The target is a transcriptional regulator from Actinomycetota, possibly a single domain of it.

Target sequence: MFDTDQYWVQAAPFRALVARFLDLTGLPWPLIARHAGVPPAVVHRLLYGRDGRAPGRIPSDCARRLLAVDETQLVRLARDRYR

Starting nanobody, numbered sequentially along the chain: QVQLVESGGGLVQAGGSLRLSCAASGFTNPIFVARWYRQAPGKEREWVAAILISDGSAYYADSVKGRFTISRDNAKNTVYLQMNSLKPEDTAVYYCNVISERSGGTISVYWGQGTQVTVSA

A model of the two together, with the target as the first chain:
Amino acid sequence: MFDTDQYWVQAAPFRALVARFLDLTGLPWPLIARHAGVPPAVVHRLLYGRDGRAPGRIPSDCARRLLAVDETQLVRLARDRYR
Amino acid sequence: QVQLVESGGGLVQAGGSLRLSCAASGFTNPIFVARWYRQAPGKEREWVAAILISDGSAYYADSVKGRFTISRDNAKNTVYLQMNSLKPEDTAVYYCNVISERSGGTISVYWGQGTQVTVSA
Repeated sequence: MFDTDQYWVQAAPFRALVARFLDLTGLPWPLIARHAGVPPAVVHRLLYGRDGRAPGRIPSDCARRLLAVDETQLVRLARDRYR
Repeated sequence: QVQLVESGGGLVQAGGSLRLSCAASGFTNPIFVARWYRQAPGKEREWVAAILISDGSAYYADSVKGRFTISRDNAKNTVYLQMNSLKPEDTAVYYCNVISERSGGTISVYWGQGTQVTVSA
């Protein structure tokens, strides 16, 4: 049975969002994925694609989790890690 | 000069409703995403809702699902948060947040000043 709340959304805004998180913090992308609660494979595909091809869509739950990230909390995480 | 101006906060009794607005101005590039966050006294700021501007897809924190509705008016560059069935636990400063494209292929994130919502028992 399919999850009735799961669907797919355009990936491009989320690729930009993850790239912003990296630029803002200098954190390794796996820590970004862990903080957001998004599977590393999804974040990796957003950033690097598969065989150089960017994904067109991502699962809506992953989108929701990325949108819920507070950049201020990420900045604090980076400060704690790199002090 | 980019500005986000929140309005619509105030004092309301439990069970009541408020509609917050976030008017965006000075943007020269498309807005991708608008979000609402809130921060209660002594707590960390938390995400409340988000809307993708391109298709209107909306997402909510579990604590507000079914009570709050985020929406947009692209002609006015304004995002709304309709808050119904308000509870004292919803008392917080509410912040608008916007993600837009920048020249050069990066993005920018902007925050509003916040608007106080107080829900009395």

All structures and effects on binding described here are computed predictions, not measurements.

## Variant 1: S54->L/Y59->R

Both changes fall in the binder's CDR2, where S54 grazes target Q10 and Y59 rests against target R64 and L67. Together they are predicted to make the binder bind far worse, and the starting design remains the parent. The model cannot place the variant reliably on the target. An arginine beside target R64 may bring charge repulsion, but its effect cannot be separated from that of the new leucine.

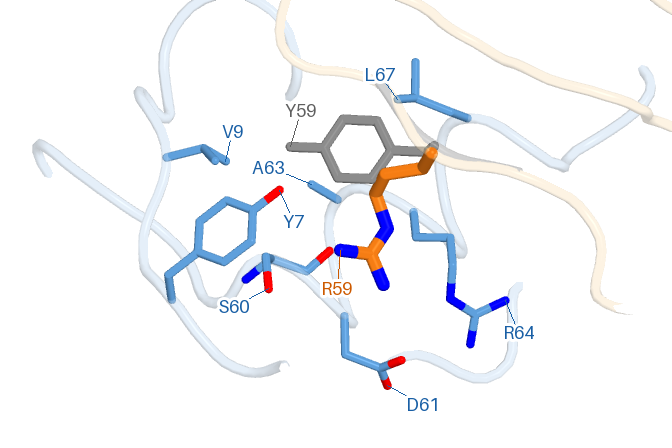
Y59->R laid onto the parent's pose near target R64 and L67, with the old side chain gray, the new one orange and target residues blue. In every panel, a dashed line is a polar contact in that particular model; only those that persist from model to model count as bonds in the text.

## Variant 2: R35->V

Binder R35, in CDR1, hydrogen-bonds to the backbone of target L67 and V69. By the model's reckoning, the R35->V variant is a much weaker binder than the parent, and it is dropped. No dependable pose emerges. Valine is short and has no side-chain donor, so the likely cost is the loss of those hydrogen bonds.

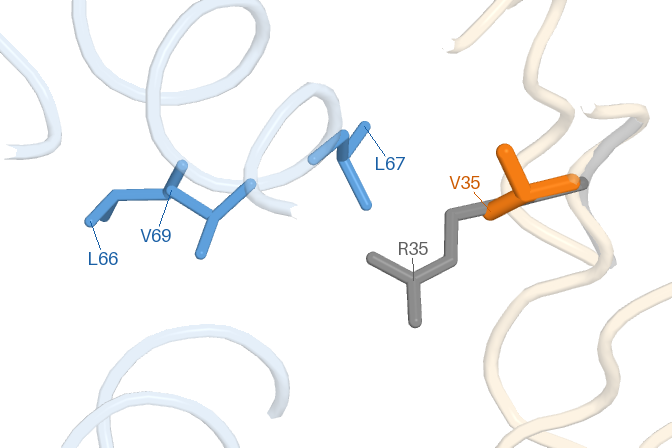
R35->V laid onto the parent's pose, with target L66, L67 and V69.

## Variant 3: L52->D

Binder L52, in CDR2, lies against the ring of target F14. For predicted binding, L52->D is very harmful, and the parent stays. The model finds no convincing complex. Aspartate offers little nonpolar surface to a phenyl ring, and removing water from its charge is probably costly.

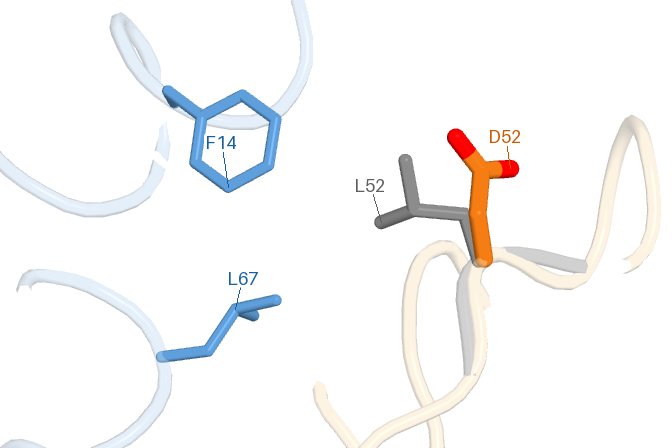
L52->D laid onto the parent's pose, with target F14 and L67.

## Variant 4: R35->I/L52->Y

This variant replaces both the binder arginine that bonds to the backbone of target L67 and V69 and the leucine that meets target F14. In predicted binding, it is far inferior to the parent and is set aside. Its placement is uncertain. Isoleucine, like valine, cannot make the arginine's hydrogen bonds, which could suffice to explain the result and leaves tyrosine at 52 unjudged.

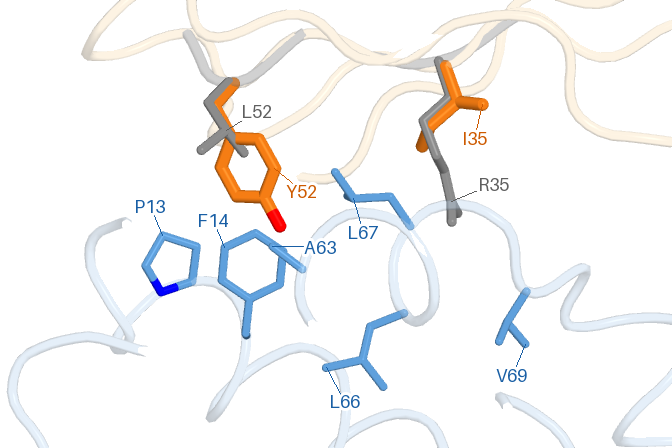
R35->I/L52->Y laid onto the parent's pose, with target P13, F14, L67 and V69.

## Variant 5: L52->K/V109->L

Binder L52 touches target F14, while V109 in CDR3 sits against target R20 and E71. The two changes are expected to make the binder bind far worse, and neither is kept. No trustworthy pose is found. Lysine brings a charge to a nonpolar contact and leucine adds bulk near R20, so either could be responsible.

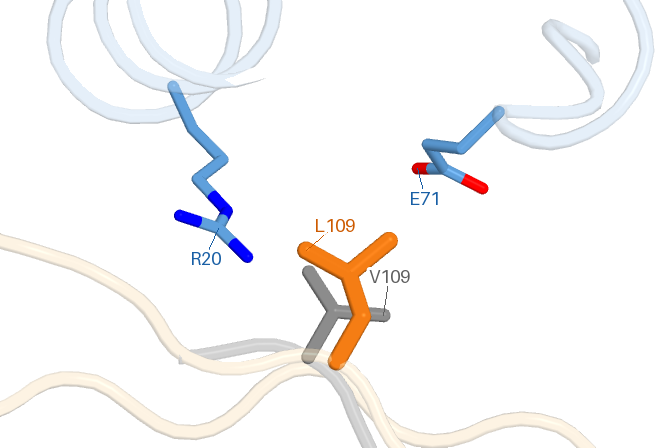
V109->L, with target R20 and E71.

## Variant 6: V33->E

Binder V33, in CDR1, makes a hydrophobic contact with target L67. The model rates the V33->E variant a much weaker binder than the parent, which is retained. The variant has no well-defined position on the target. A carboxylate pressed against leucine would probably lose water without gaining a polar partner.

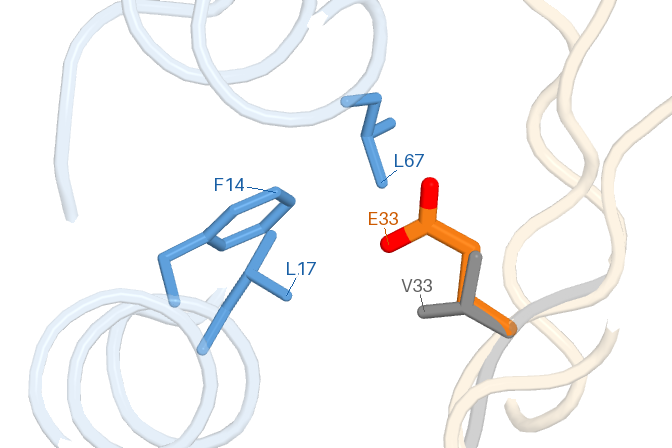
V33->E laid onto the parent's pose, with target F14, L17 and L67.

## Variant 7: V33->I/V109->G

In the parent, binder V33 meets target L67, and V109 meets target R20 and E71. For predicted binding, the pair of changes is beneficial, and this variant becomes the parent.

I33 keeps the contact with L67, G109 only brushes R20, and binder I107 loses its contact with target L17. The larger isoleucine may fill the space beside L67 better, or glycine may let CDR3 settle differently. The gain belongs to the pair, since neither change is made alone.

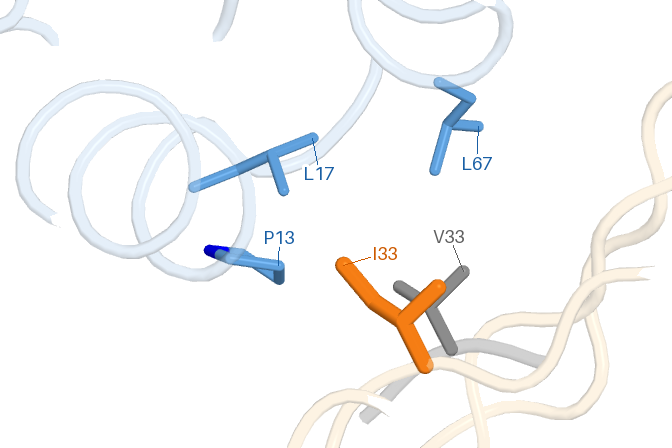
V33->I, with target P13, L17 and L67.

## Variant 8: A50->L/I99->L

Binder A50, in CDR2, sits against target L67, and I99 in CDR3 against target L17. In modelled binding, the variant is far inferior to the parent and is not carried forward. The model settles on no reliable pose. Alanine already reaches L67, so a leucine there may be too large, although this variant alone cannot say which change is at fault.

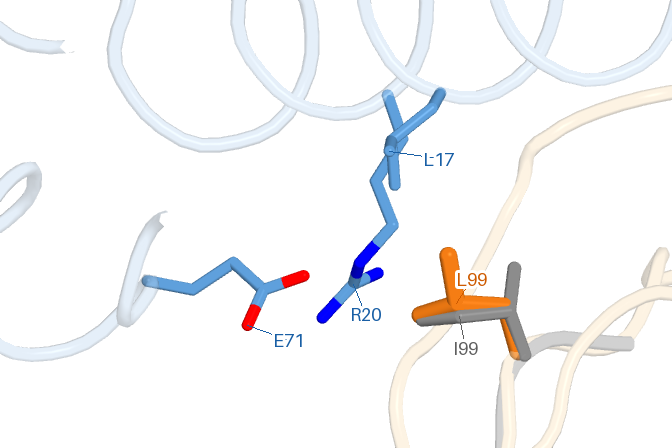
I99->L laid onto the parent's pose, with target L17, R20 and E71.

## Variant 9: I99->L

Here binder I99, which contacts target L17, changes by itself. I99->L is predicted to make the binder bind far better, and the variant becomes the parent.

L99 lies against target R20 instead, while binder R35 loses its nonpolar contact with target L67. Leucine branches one carbon farther from the backbone than isoleucine, which may suit the aliphatic stem of R20, though the contacts hardly explain so large a gain. The result also points to A50->L as the damaging change in the previous variant.

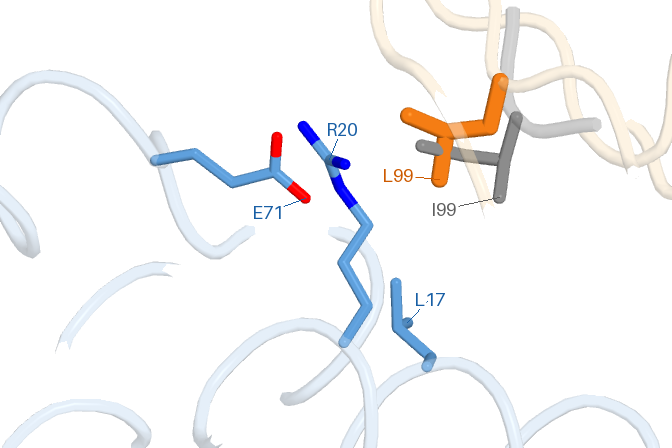
I99->L, with target L17, R20 and E71.

## Variant 10: S108->R

Binder S108, in CDR3, has only a glancing contact with target R20. By the model's reckoning, the S108->R variant is a weaker binder than the parent, and it is dropped. R108 makes the same marginal contact. A second positive charge near R20 may be unfavorable, but the contacts show no clear cause.

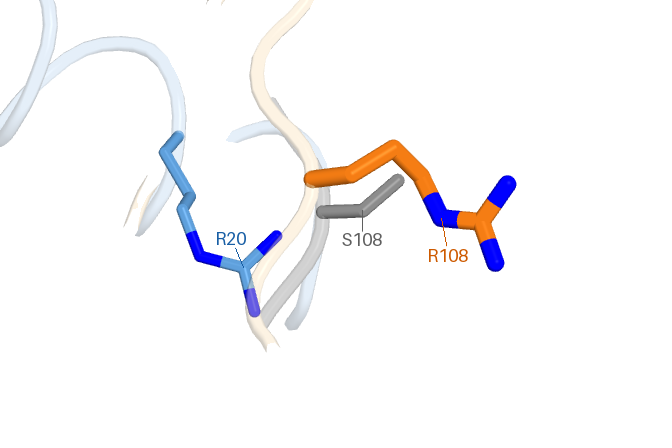
S108->R, with target R20.

## Variant 11: L52->K

In the current parent, binder L52 touches target P13, F14 and L67. For predicted binding, L52->K is very harmful, so the leucine stays. K52 keeps the contact with P13 but loses the other two. With both aspartate and lysine faring badly, the likely requirement is a nonpolar side chain that covers this patch, and neither sign of charge suits it.

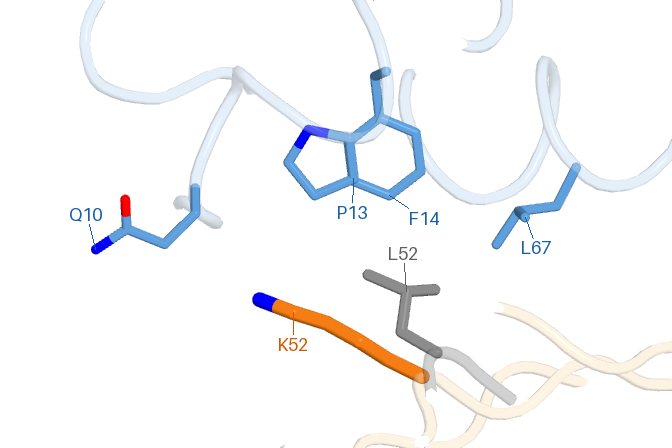
L52->K, with target Q10, P13, F14 and L67.

## Variant 12: F32->Y/A50->Y

Binder F32, in CDR1, rests on target P13 and A16, and A50 on target L67. In expected binding, the variant falls far below the parent and is discarded. No credible pose is obtained. The hydroxyl added at 32 may contribute, but the simpler inference is crowding at 50, where a large side chain has now twice accompanied a steep decline.

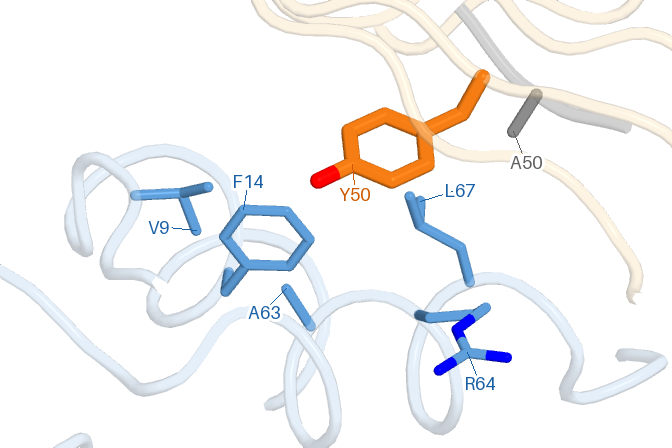
A50->Y, with target F14, A63, R64 and L67.

## Variant 13: G109->A

Binder G109 just skims target R20. G109->A is predicted to make the binder bind worse, and glycine is kept.

A109 lightly touches target R20 and E71. Elsewhere, the parent's salt bridge between binder R35 and target E71 disappears, as does the contact of binder L99 with R20. Even a methyl group seems to disturb these neighboring interactions, which suggests that glycine helps by leaving them room.

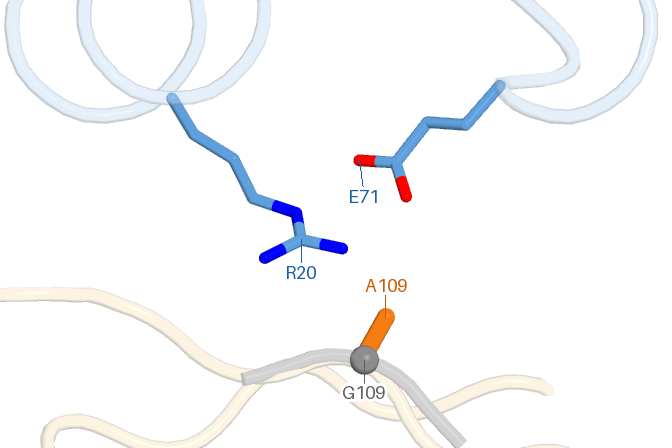
G109->A, with target R20 and E71.

## Variant 14: Y59->M

Binder Y59 lies across target A63, R64 and L67. The model ranks the Y59->M variant as a weaker binder than the parent, and the tyrosine stays.

M59 keeps these contacts and adds target S60. Binder Y37 gains a hydrogen bond to the backbone of target L67 and binder S54 gains one to target Q10, while binder L52 loses target P13. These gains do not explain the decline. A flat, rigid ring may simply fit this helix better than a flexible chain.

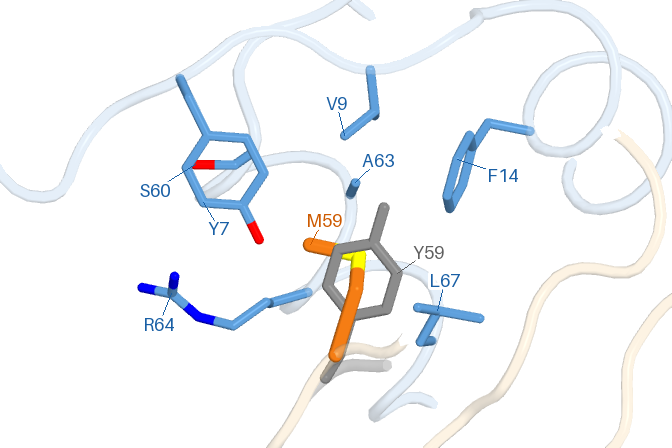
Y59->M, with target S60, A63, R64 and L67.

## Variant 15: D55->N/S108->R

Binder D55, in CDR2, has no persistent contact with the target, and S108 grazes target R20. For predicted binding, the pair is inconsequential, and the parent is unchanged. N55 likewise makes no lasting contact, and R108 stays at the fringe of R20. Since S108->R alone is unfavorable, D55->N may offset it, but the contacts offer no mechanism.

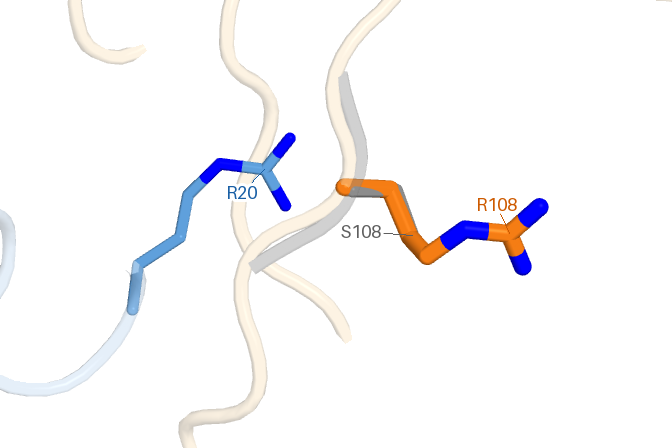
S108->R, with target R20.

## Variant 16: R35->D/G109->E

Binder R35 bonds to the backbone of target L67 and V69 and pairs with target E71, while G109 lightly touches target R20. In predicted binding, the variant is far inferior to the parent and is set aside. The model cannot position it with confidence. Aspartate would remove the hydrogen-bond donors and face E71 with a like charge, and glutamate would add bulk and more negative charge where even alanine is unfavorable. Both may contribute.

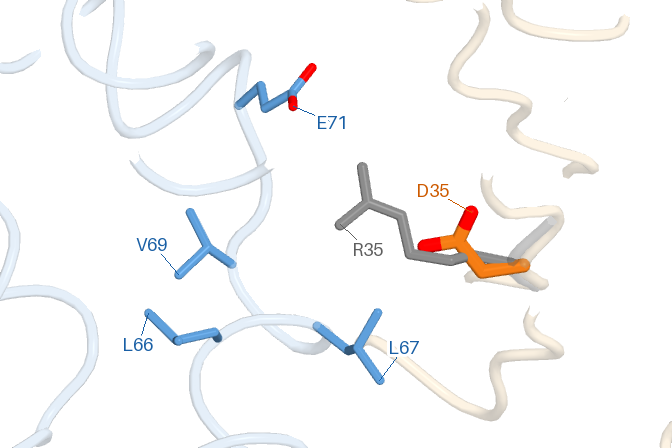
R35->D laid onto the parent's pose, with target L67, V69 and E71.

## Variant 17: L52->I/I107->L

Binder L52 covers target P13, F14 and L67. Binder I107, in CDR3, lies against target A16 and R20 and hydrogen-bonds to R20 through its backbone. The two changes are predicted to make the binder bind better, and both are kept.

I52 and L107 retain all these contacts. Each change preserves size and hydrophobicity while moving a branch point, so a closer fit is plausible, but the contacts reveal neither the cause nor which change matters.

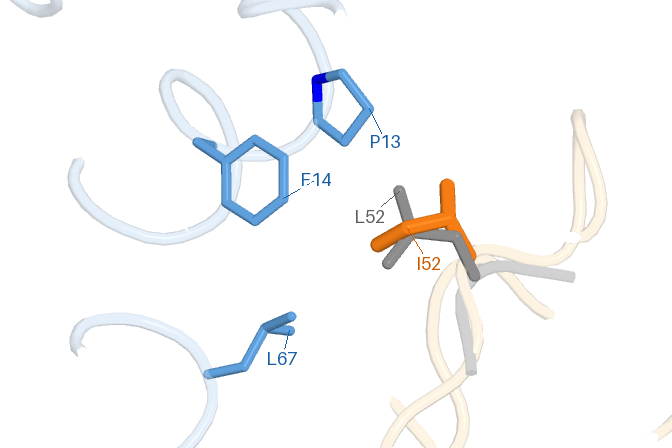
L52->I, with target P13, F14 and L67.

## The final design and what the target wants

Variant 17 is the best design overall. It carries V33->I, L52->I, I99->L, I107->L and V109->G, has a confidently modelled interface, and is predicted to bind far better than the starting nanobody.

Final sequence: QVQLVESGGGLVQAGGSLRLSCAASGFTNPIFIARWYRQAPGKEREWVAAIIISDGSAYYADSVKGRFTISRDNAKNTVYLQMNSLKPEDTAVYYCNVLSERSGGTLSGYWGQGTQVTVSA

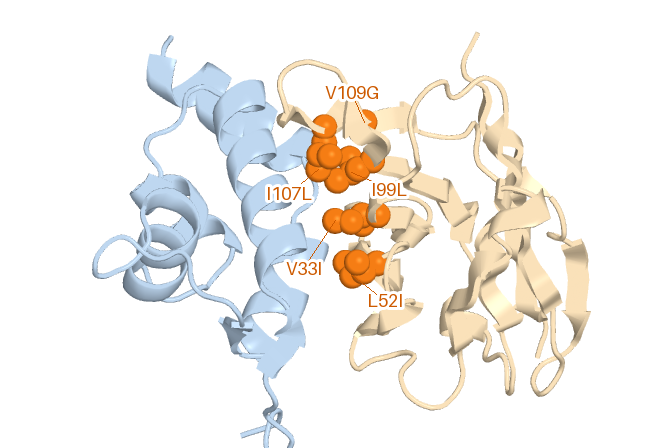
The whole final complex, with the target pale blue, the binder pale orange and the side chains that differ from the start as orange spheres.

The predictions favor a close nonpolar fit around target L67 and the neighboring P13 and F14. Binder I33, W47, A50, I52 and Y59 surround L67, and F32 covers P13 and A16. The preferred side chains are branched and hydrophobic at 33 and 52, apparently small at 50, and tyrosine rather than methionine at 59.

The main polar anchor appears to be binder R35, which bonds to the backbone of target L67 and V69 and pairs with E71. In the framework, binder Y37 bonds to the backbone of target V69, R45 pairs with target D70 and bonds to T72, and E44 pairs with target R76. Binder K65 sits near the like charge of target R64. These framework positions are never varied, so their importance is untested.

Around target R20, the model favors leucine at binder position 99 and glycine at 109. Leucine at 107 also fits, although its benefit is seen only together with I52.

The predictions argue against replacing R35, putting charge at 33 or 52, and adding bulk at 50 or 109, and arginine at 108 brings no advantage. What they reward is modest reshaping of nonpolar side chains, with room left for the polar contacts.